# Small Residues, Buried Acids: Binding a Glyoxalase with a Nanobody

How does a nanobody hold a surface that offers little to grip? This site on a glyoxalase from Aeromicrobium is rich in alanine and glycine, whose tiny side chains give shallow contacts. Around them lie acidic side chains, two arginines and exposed backbone groups that can hydrogen-bond. A binder must cover the small residues closely while matching the charges. Everything said here about structures and effects is a structural model's computed prediction, plausible but not tested by experiment.

Target, the glyoxalase: MTVEEGADQRPWLDHIGFAVPDIGPAAELVMSALGGEFQRGGDNHDYGFRTAQFHLRGEVKLELLQPVDPGSDLQRFLDERGPGVHHVTFLTDDVVGLERDLTSCGYRTTGTKLDDPNWRETYLGPSQGLGTVLQFADTVLDWHTPWPGIELADVMAGALTWDGARLRR

Starting binder, a nanobody: EVQLVESGGGQVETGGSLRLSCQASGSIESFVSLAWFRQRPGKEREFVATILRKRDATTYGSSVKGRFTISRDNAKSTVYLQMNSLKPEDTAVYYCYALEGGRRSWGQGTQVTVSS

Predicted complex (target, then binder):
Amino acid sequence: MTVEEGADQRPWLDHIGFAVPDIGPAAELVMSALGGEFQRGGDNHDYGFRTAQFHLRGEVKLELLQPVDPGSDLQRFLDERGPGVHHVTFLTDDVVGLERDLTSCGYRTTGTKLDDPNWRETYLGPSQGLGTVLQFADTVLDWHTPWPGIELADVMAGALTWDGARLRR
Amino acid sequence: EVQLVESGGGQVETGGSLRLSCQASGSIESFVSLAWFRQRPGKEREFVATILRKRDATTYGSSVKGRFTISRDNAKSTVYLQMNSLKPEDTAVYYCYALEGGRRSWGQGTQVTVSS
Repeated sequence: MTVEEGADQRPWLDHIGFAVPDIGPAAELVMSALGGEFQRGGDNHDYGFRTAQFHLRGEVKLELLQPVDPGSDLQRFLDERGPGVHHVTFLTDDVVGLERDLTSCGYRTTGTKLDDPNWRETYLGPSQGLGTVLQFADTVLDWHTPWPGIELADVMAGALTWDGARLRR
Repeated sequence: EVQLVESGGGQVETGGSLRLSCQASGSIESFVSLAWFRQRPGKEREFVATILRKRDATTYGSSVKGRFTISRDNAKSTVYLQMNSLKPEDTAVYYCYALEGGRRSWGQGTQVTVSS
């Protein structure tokens, strides 16, 4: 009996996102104690936050999110709940199919965006699952390899910006 | 490319103030980001403050917010860090950072020492 490795269509855990007041001290914990290796990050001006992602052993990432706009939803999250798990992200080969499966099982998806193959996504809110936001996405981009030529210092200095799923200097 | 030279460091008592300057070798008007970092004894280099070209938006590390102010003077090609209410834990070498045209530049640093 042959098990085809490419036949596993289950979503896989990509990262856990933590809301923090300041990426600096949090990144020190991730890098020094958890062996995290900086991968990428930048400012998302549409949502008013700064991110930094770190690879851990076993292909899982941690993402740290810091508000840079005091009016952002992320700032409200910190004000109301304090630092903590903000979202968990799963990747899949076909988010359209996954979204359909979720709704057929009675879950209510939100934030569905399917028109950019660089990042198609849908979400379940905290009441629909595990007490936190679950993000589901697919992408045609390489989401594993660290981005060359950037450092955590660049992220902290606000020198990098997300344009959709791509970073710009 | 762009060279950055910090000045204004020195010794000061707890509660005192210092103003650091970072002189760039060329125009800073188009720089995406100008920032200050510091390296405290026994610690890794850490973020202090940044000022962005876009709307001169500023952000600060949590340990200095409310006490430090970053600013810039394009005519003098200089970025400043005003440090008030200094504490012994602010003792560090302070580095200027700039990003322009995809190129990162660091200064050589200036020592700030805050005595108890």

Numbering runs sequentially along each chain. In the starting model, binder residues S33 and T50 hydrogen-bond through their side chains to the backbone of target A157. F37, F47 and W106 cover the helix around A153 and M156. T59 hydrogen-bonds to R50, S62 to D22 and Y97 to D154, while R104 forms salt bridges with E151 and D154. Each variant below is compared with the parent, meaning the best design so far.

## 1. G102Y

What does a large aromatic side chain do in place of glycine at CDR3 position 102? The variant is predicted to destabilize the complex severely, and the starting design remains the parent. G102 only skims target R169, and with Y102 the model finds no reliable placement. Tyrosine's bulk, where there was no side chain at all, is a likely reason.

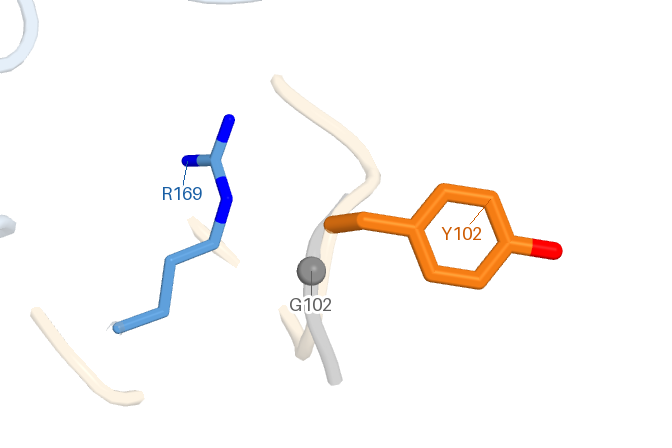
G102Y near target R169, with the old side chain in gray, the new one in orange and the target in blue. Here and below, any dashes link polar atoms that lie close in one sampled model; only those that persist from model to model count as bonds in the text.

## 2. R53K and L99Y

What follows when CDR2 changes by R53K and CDR3 by L99Y? Together they are predicted to stabilize the complex greatly, and this variant becomes the parent. Position 53 has no steady target contact before or after. L99 rests on A159 alone, whereas Y99 covers D154, A159 and L160. Binder V32 also gains contact with A159, and R104 no longer sits near the like charge of R169. The broader aromatic surface probably helps, though the pair alone cannot divide the credit.

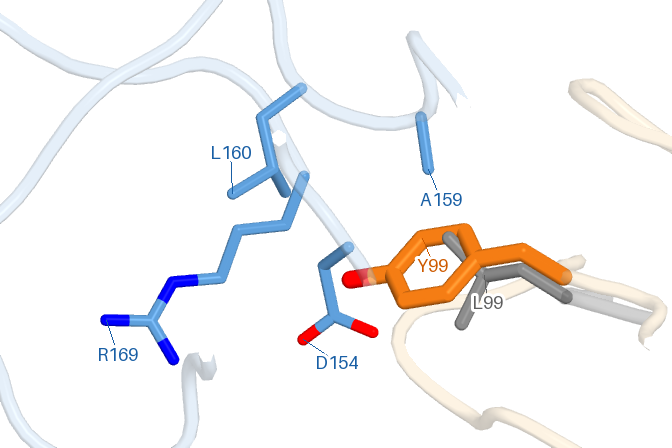
L99Y beside target residues D154, A159, L160 and R169.

## 3. A35V and L52V

How does the interface take valine at both A35 in CDR1 and L52 in CDR2? Predicted affinity falls sharply, so the parent stays. A35 lies at the edge of contact with A157, and L52 covers G158; the variant has no dependable pose. One change adds bulk and the other removes it, so either could upset a close fit, and the result does not say which matters more.

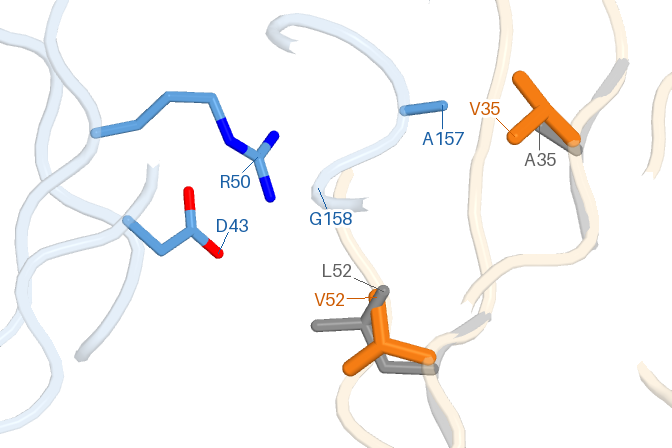
A35V and L52V modelled onto the parent's pose, near target residues D43, R50, A157 and G158.

## 4. S33D and Y99F

What if S33 in CDR1 becomes aspartate while Y99 in CDR3 loses its hydroxyl as phenylalanine? The pair is predicted to impair binding badly, and the parent is kept. S33 hydrogen-bonds to the backbone of A157 and touches A159; Y99 covers D154, A159 and L160. Neither set of contacts can be trusted in the variant. A new negative charge at position 33 may be poorly tolerated, but the share due to Y99F is unknown.

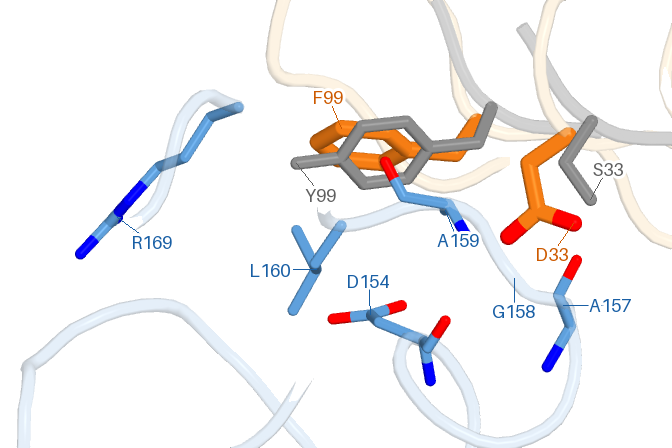
S33D and Y99F modelled onto the parent's pose, near target residues D154, A157, G158, A159, L160 and R169.

## 5. Y99L

What does leucine do at position 99 when K53 stays in place? The change is predicted to destabilize the complex strongly, and Y99 is retained. L99 still touches A159 but loses D154 and L160. Because this variant undoes only one half of the earlier R53K and L99Y pair, it ties much of that predicted gain to tyrosine. Leucine probably covers too little of the surface.

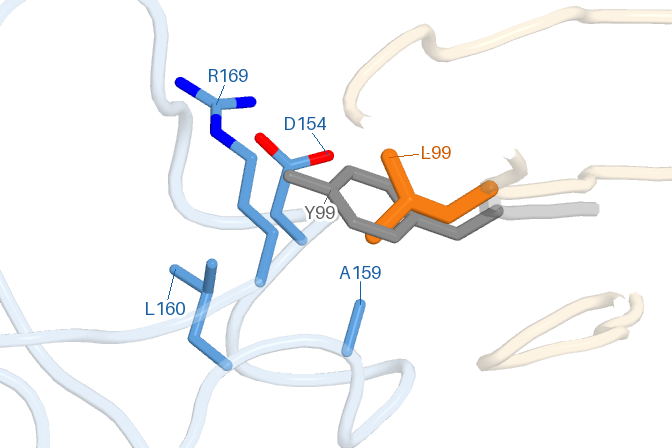
Y99L beside target residues D154, A159, L160 and R169.

## 6. S33G and Y97D

Can the interface accept glycine at S33 together with aspartate at Y97 in CDR3? Predicted affinity drops heavily, and the parent stands. S33 gives up its side-chain hydrogen bond to the backbone of A157, while Y97 had hydrogen-bonded to D154 and covered A157. No credible pose replaces them. An acid facing D154 would likely be repelled, but here the two changes remain entangled.

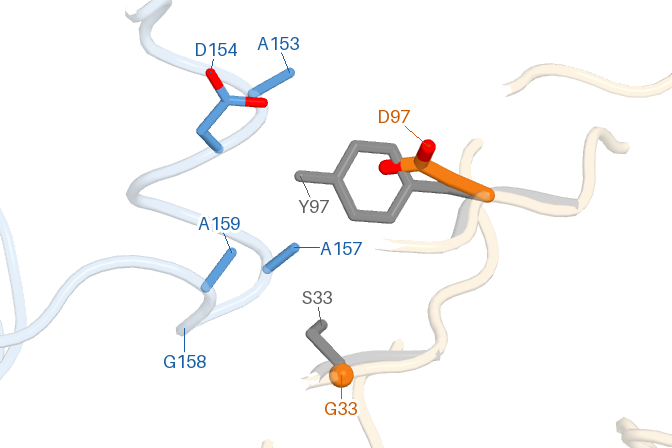
S33G and Y97D modelled onto the parent's pose, near target residues A153, D154, A157, G158 and A159.

## 7. R55G

What happens when CDR2 residue R55 is cut back to glycine? The variant is predicted to improve binding by a plain margin, and G55 is carried into the new parent. Yet neither R55 nor G55 keeps a steady contact with the target. The contacts therefore leave the gain unexplained.

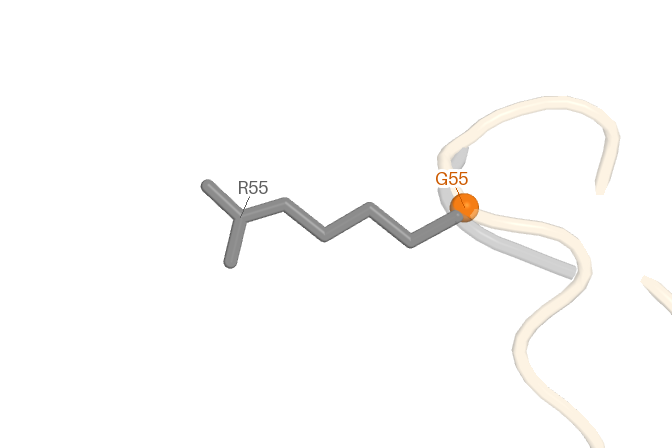
R55G in CDR2, with no target residue close enough to be drawn.

## 8. T59W

How does tryptophan fare at T59 in CDR2? It is predicted to destabilize the complex greatly, so T59 remains. The threonine hydrogen-bonds to R50 and rests against V68; with W59 the model settles on no reliable arrangement. The much larger side chain probably does not fit in threonine's place.

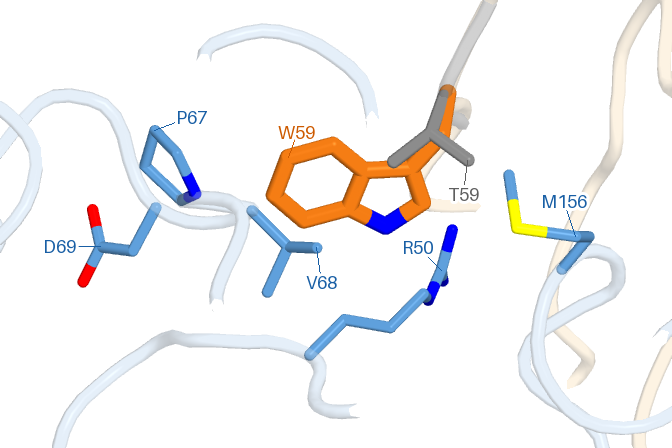
T59W modelled onto the parent's pose, near target residues R50, P67, V68, D69 and M156.

## 9. T59Y

Does tyrosine, aromatic but carrying a hydroxyl, suit position 59 any better? Binding is again predicted to be severely impaired, and the parent is unchanged. The contacts of T59 with R50 and V68 are not dependably rebuilt. Having a hydroxyl is evidently not enough in the model, and bulk is again the likely trouble.

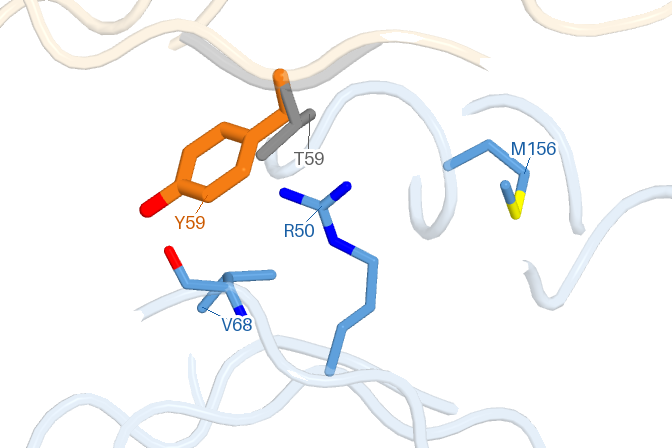
T59Y modelled onto the parent's pose, near target residues R50, V68 and M156.

## 10. R104K

If R104 in CDR3 becomes lysine, is a positive charge sufficient? Predicted affinity decreases sharply, and the arginine stays. R104 forms salt bridges with E151 and D154, and its side chain hydrogen-bonds to the backbone of G149. Lysine keeps the charge, but the variant has no trustworthy pose. Arginine's larger group, able to make more hydrogen bonds, probably matters here.

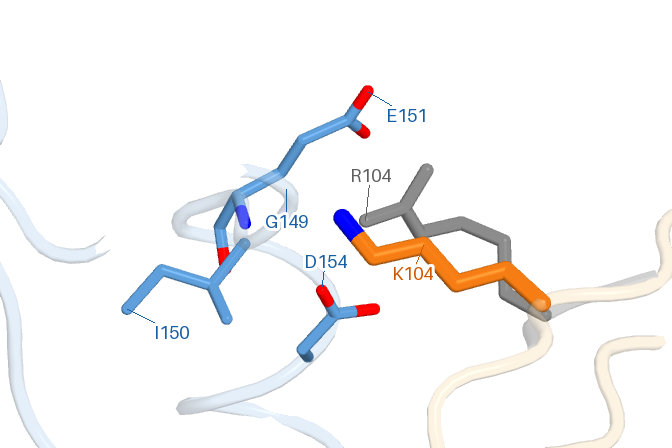
R104K modelled onto the parent's pose, near target residues G149, I150, E151 and D154.

## 11. Y97W and R104L

What do tryptophan at Y97 and leucine at R104 do together? They are predicted to destabilize the complex strongly, leaving the parent in place. The hydrogen bond from Y97 to D154 and the salt bridges from R104 both lose their reliable setting. Leucine cannot offset the acidic charges of E151 and D154, which likely contributes; the effect of Y97W is not isolated.

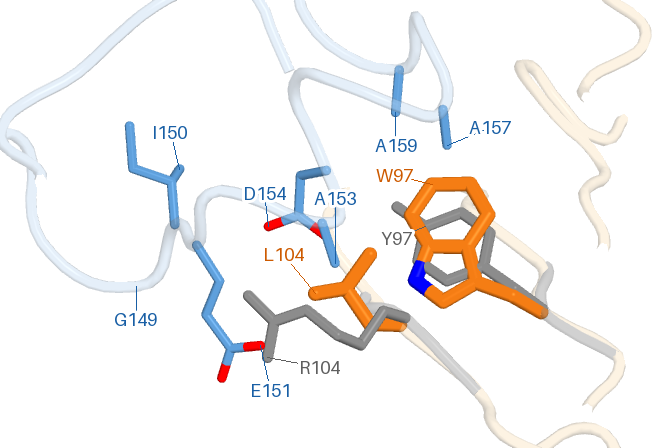
Y97W and R104L modelled onto the parent's pose, near target residues G149, I150, E151, A153, D154, A157 and A159.

## 12. Y97E and Y99M

Can glutamate at Y97 and methionine at Y99 replace two tyrosines? The variant is predicted to bind far more weakly, and both tyrosines are kept. In this parent Y99 also reaches R169, besides D154, A159 and L160, while Y97 engages D154 and A157. None of this survives in a dependable pose. Glutamate would bring a negative charge towards acidic D154, a probable penalty, though the two changes cannot be separated.

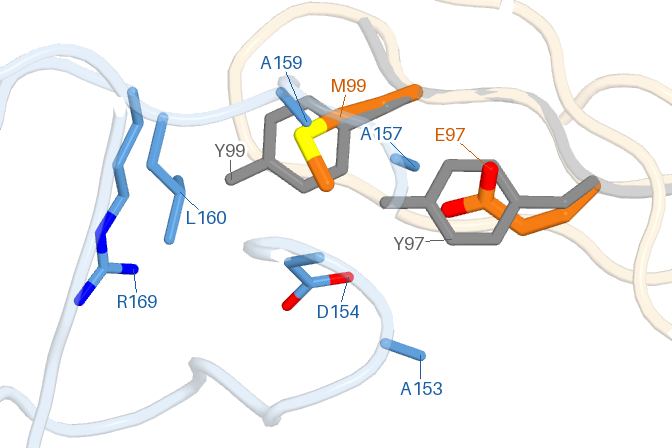
Y97E and Y99M modelled onto the parent's pose, near target residues A153, D154, A157, A159, L160 and R169.

## 13. S33R and G102L

What if S33 becomes arginine and G102 becomes leucine? Predicted affinity again falls by a large amount, and the parent holds. S33 sits against A157 and A159, and G102 only grazes R169; the model offers no firm pose for the new pair. Both side chains are much larger than those they replace, so crowding is a reasonable inference, without showing which one dominates.

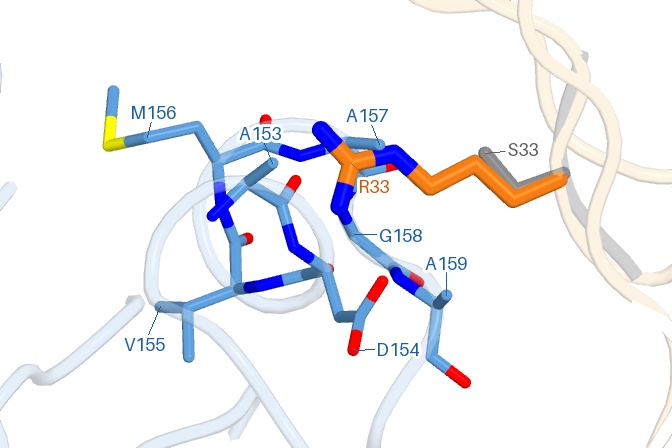
S33R modelled onto the parent's pose, near target residues A153, D154, V155, M156, A157, G158 and A159.

## 14. Y97D

What does aspartate do at Y97 when nothing else changes? Alone, it is predicted to destabilize the complex severely, so Y97 stays. The tyrosine's hydrogen bond to D154 and its cover over A157 have no reliable substitute. Repulsion between two acids is a likely reason. The result also shows that Y97D needs no partner to be damaging in the model.

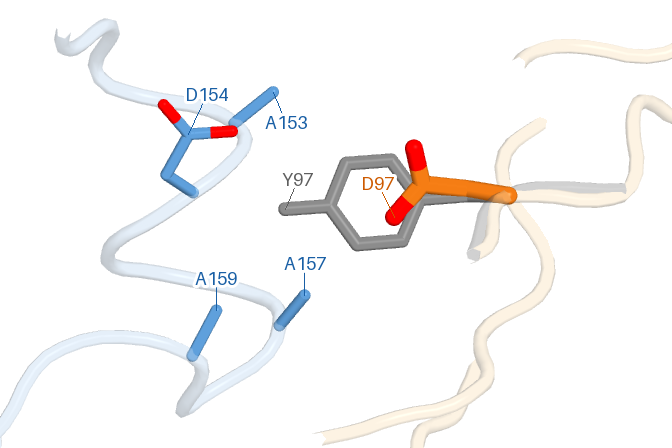
Y97D modelled onto the parent's pose, near target residues A153, D154, A157 and A159.

## 15. Y99V

Is a small, branched hydrophobic residue enough at position 99? Valine is predicted to impair binding greatly, and the parent keeps Y99. V99 still touches A159 but gives up D154, L160 and R169. Y97 gains contact with A153, while R104 comes near the like charge of R169. As with leucine, the smaller side chain probably leaves too much surface uncovered.

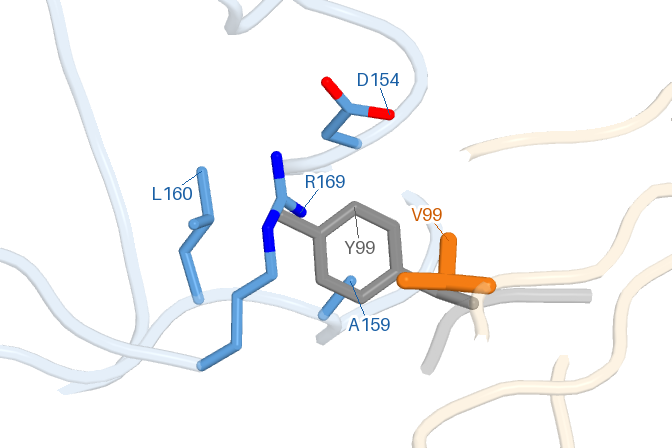
Y99V beside target residues D154, A159, L160 and R169.

## 16. Y99D

Could an acid at position 99 make use of nearby R169? Aspartate is predicted to weaken binding drastically, and the tyrosine remains. The contacts of Y99 with D154, A159, L160 and R169 are not replaced in any reliable pose. Any attraction to R169 seems not to make up for the lost aromatic surface.

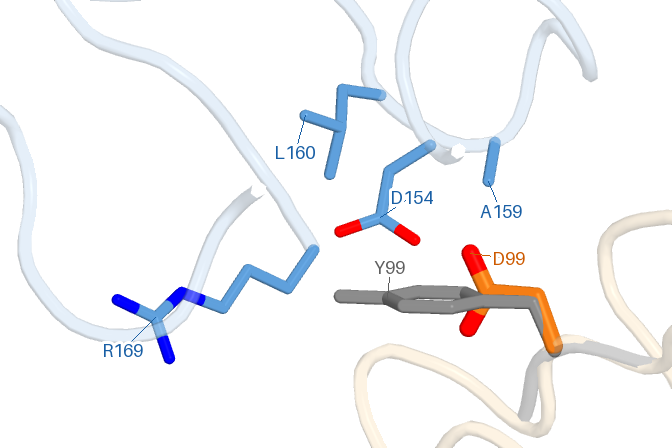
Y99D modelled onto the parent's pose, near target residues D154, A159, L160 and R169.

## 17. Y97W and R104A

What happens when Y97W is joined by alanine at R104? This pair is predicted to destabilize the complex strongly, and the parent is unchanged. R104 had linked to G149, E151 and D154, and Y97 to D154 and A157; no confident arrangement remains. Alanine removes the positive charge facing the acids, a likely loss, while the part played by tryptophan stays unresolved.

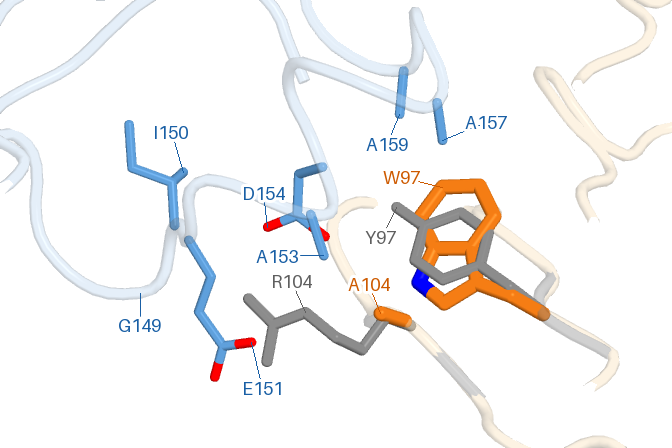
Y97W and R104A modelled onto the parent's pose, near target residues G149, I150, E151, A153, D154, A157 and A159.

## 18. T59D and G102H

Can aspartate at T59 exploit R50 while histidine replaces G102? Predicted affinity decreases greatly, and the parent is retained. T59 hydrogen-bonds to R50 and touches V68, while G102 barely meets R169; the variant has no reliable pose. An acid near R50 might look favorable, so the contacts do not explain the result, and G102H may share the blame.

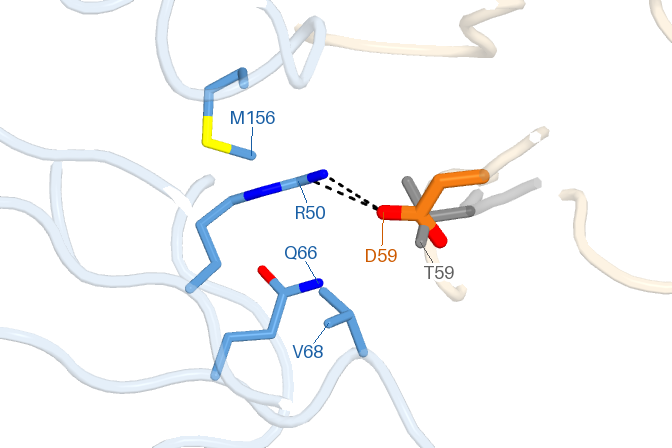
T59D near target residues R50, Q66, V68 and M156.

## What this target wants from a binder

The best design overall carries R53K, L99Y and R55G, and is predicted to bind far more strongly than the starting nanobody.

Final binder: EVQLVESGGGQVETGGSLRLSCQASGSIESFVSLAWFRQRPGKEREFVATILKKGDATTYGSSVKGRFTISRDNAKSTVYLQMNSLKPEDTAVYYCYAYEGGRRSWGQGTQVTVSS

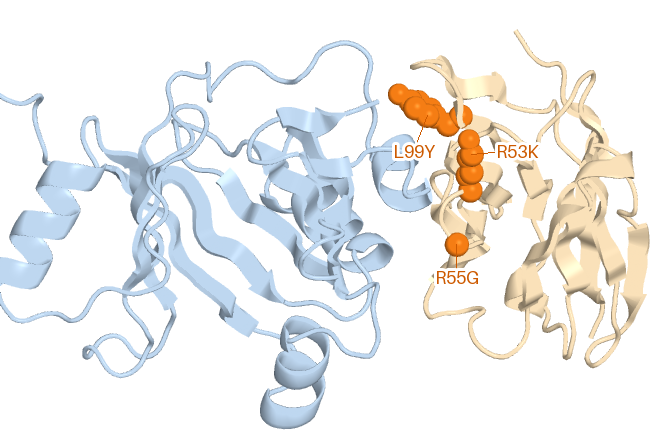
The whole final complex, with the target in pale blue, the binder in pale orange and the side chains that differ from the start as orange spheres.

The predictions favor a broad aromatic at position 99: tyrosine spans D154, A159, L160 and R169, while leucine, valine and aspartate each fail alone. Phenylalanine and methionine were tried only alongside other changes. At 97, tyrosine suits D154 and A157, and aspartate is disfavored by itself; glutamate and tryptophan remain less certain. Position 104 favors arginine against E151 and D154, since even lysine falls short.

Position 59 favors compact, neutral threonine beside R50 and V68, with tryptophan and tyrosine clearly disfavored. Small, polar serine fits at 33 and glycine at 102, although most evidence there comes from paired changes; G102Y alone is predicted to be harmful. F37, F47, T50, S62 and W106 complete the modelled interface but were never varied. Away from direct contact, G55 is favored for reasons the contacts do not reveal, and the separate effect of K53 is unknown. Above all, the predictions advise against placing acids opposite D154, trimming Y99 or giving up R104.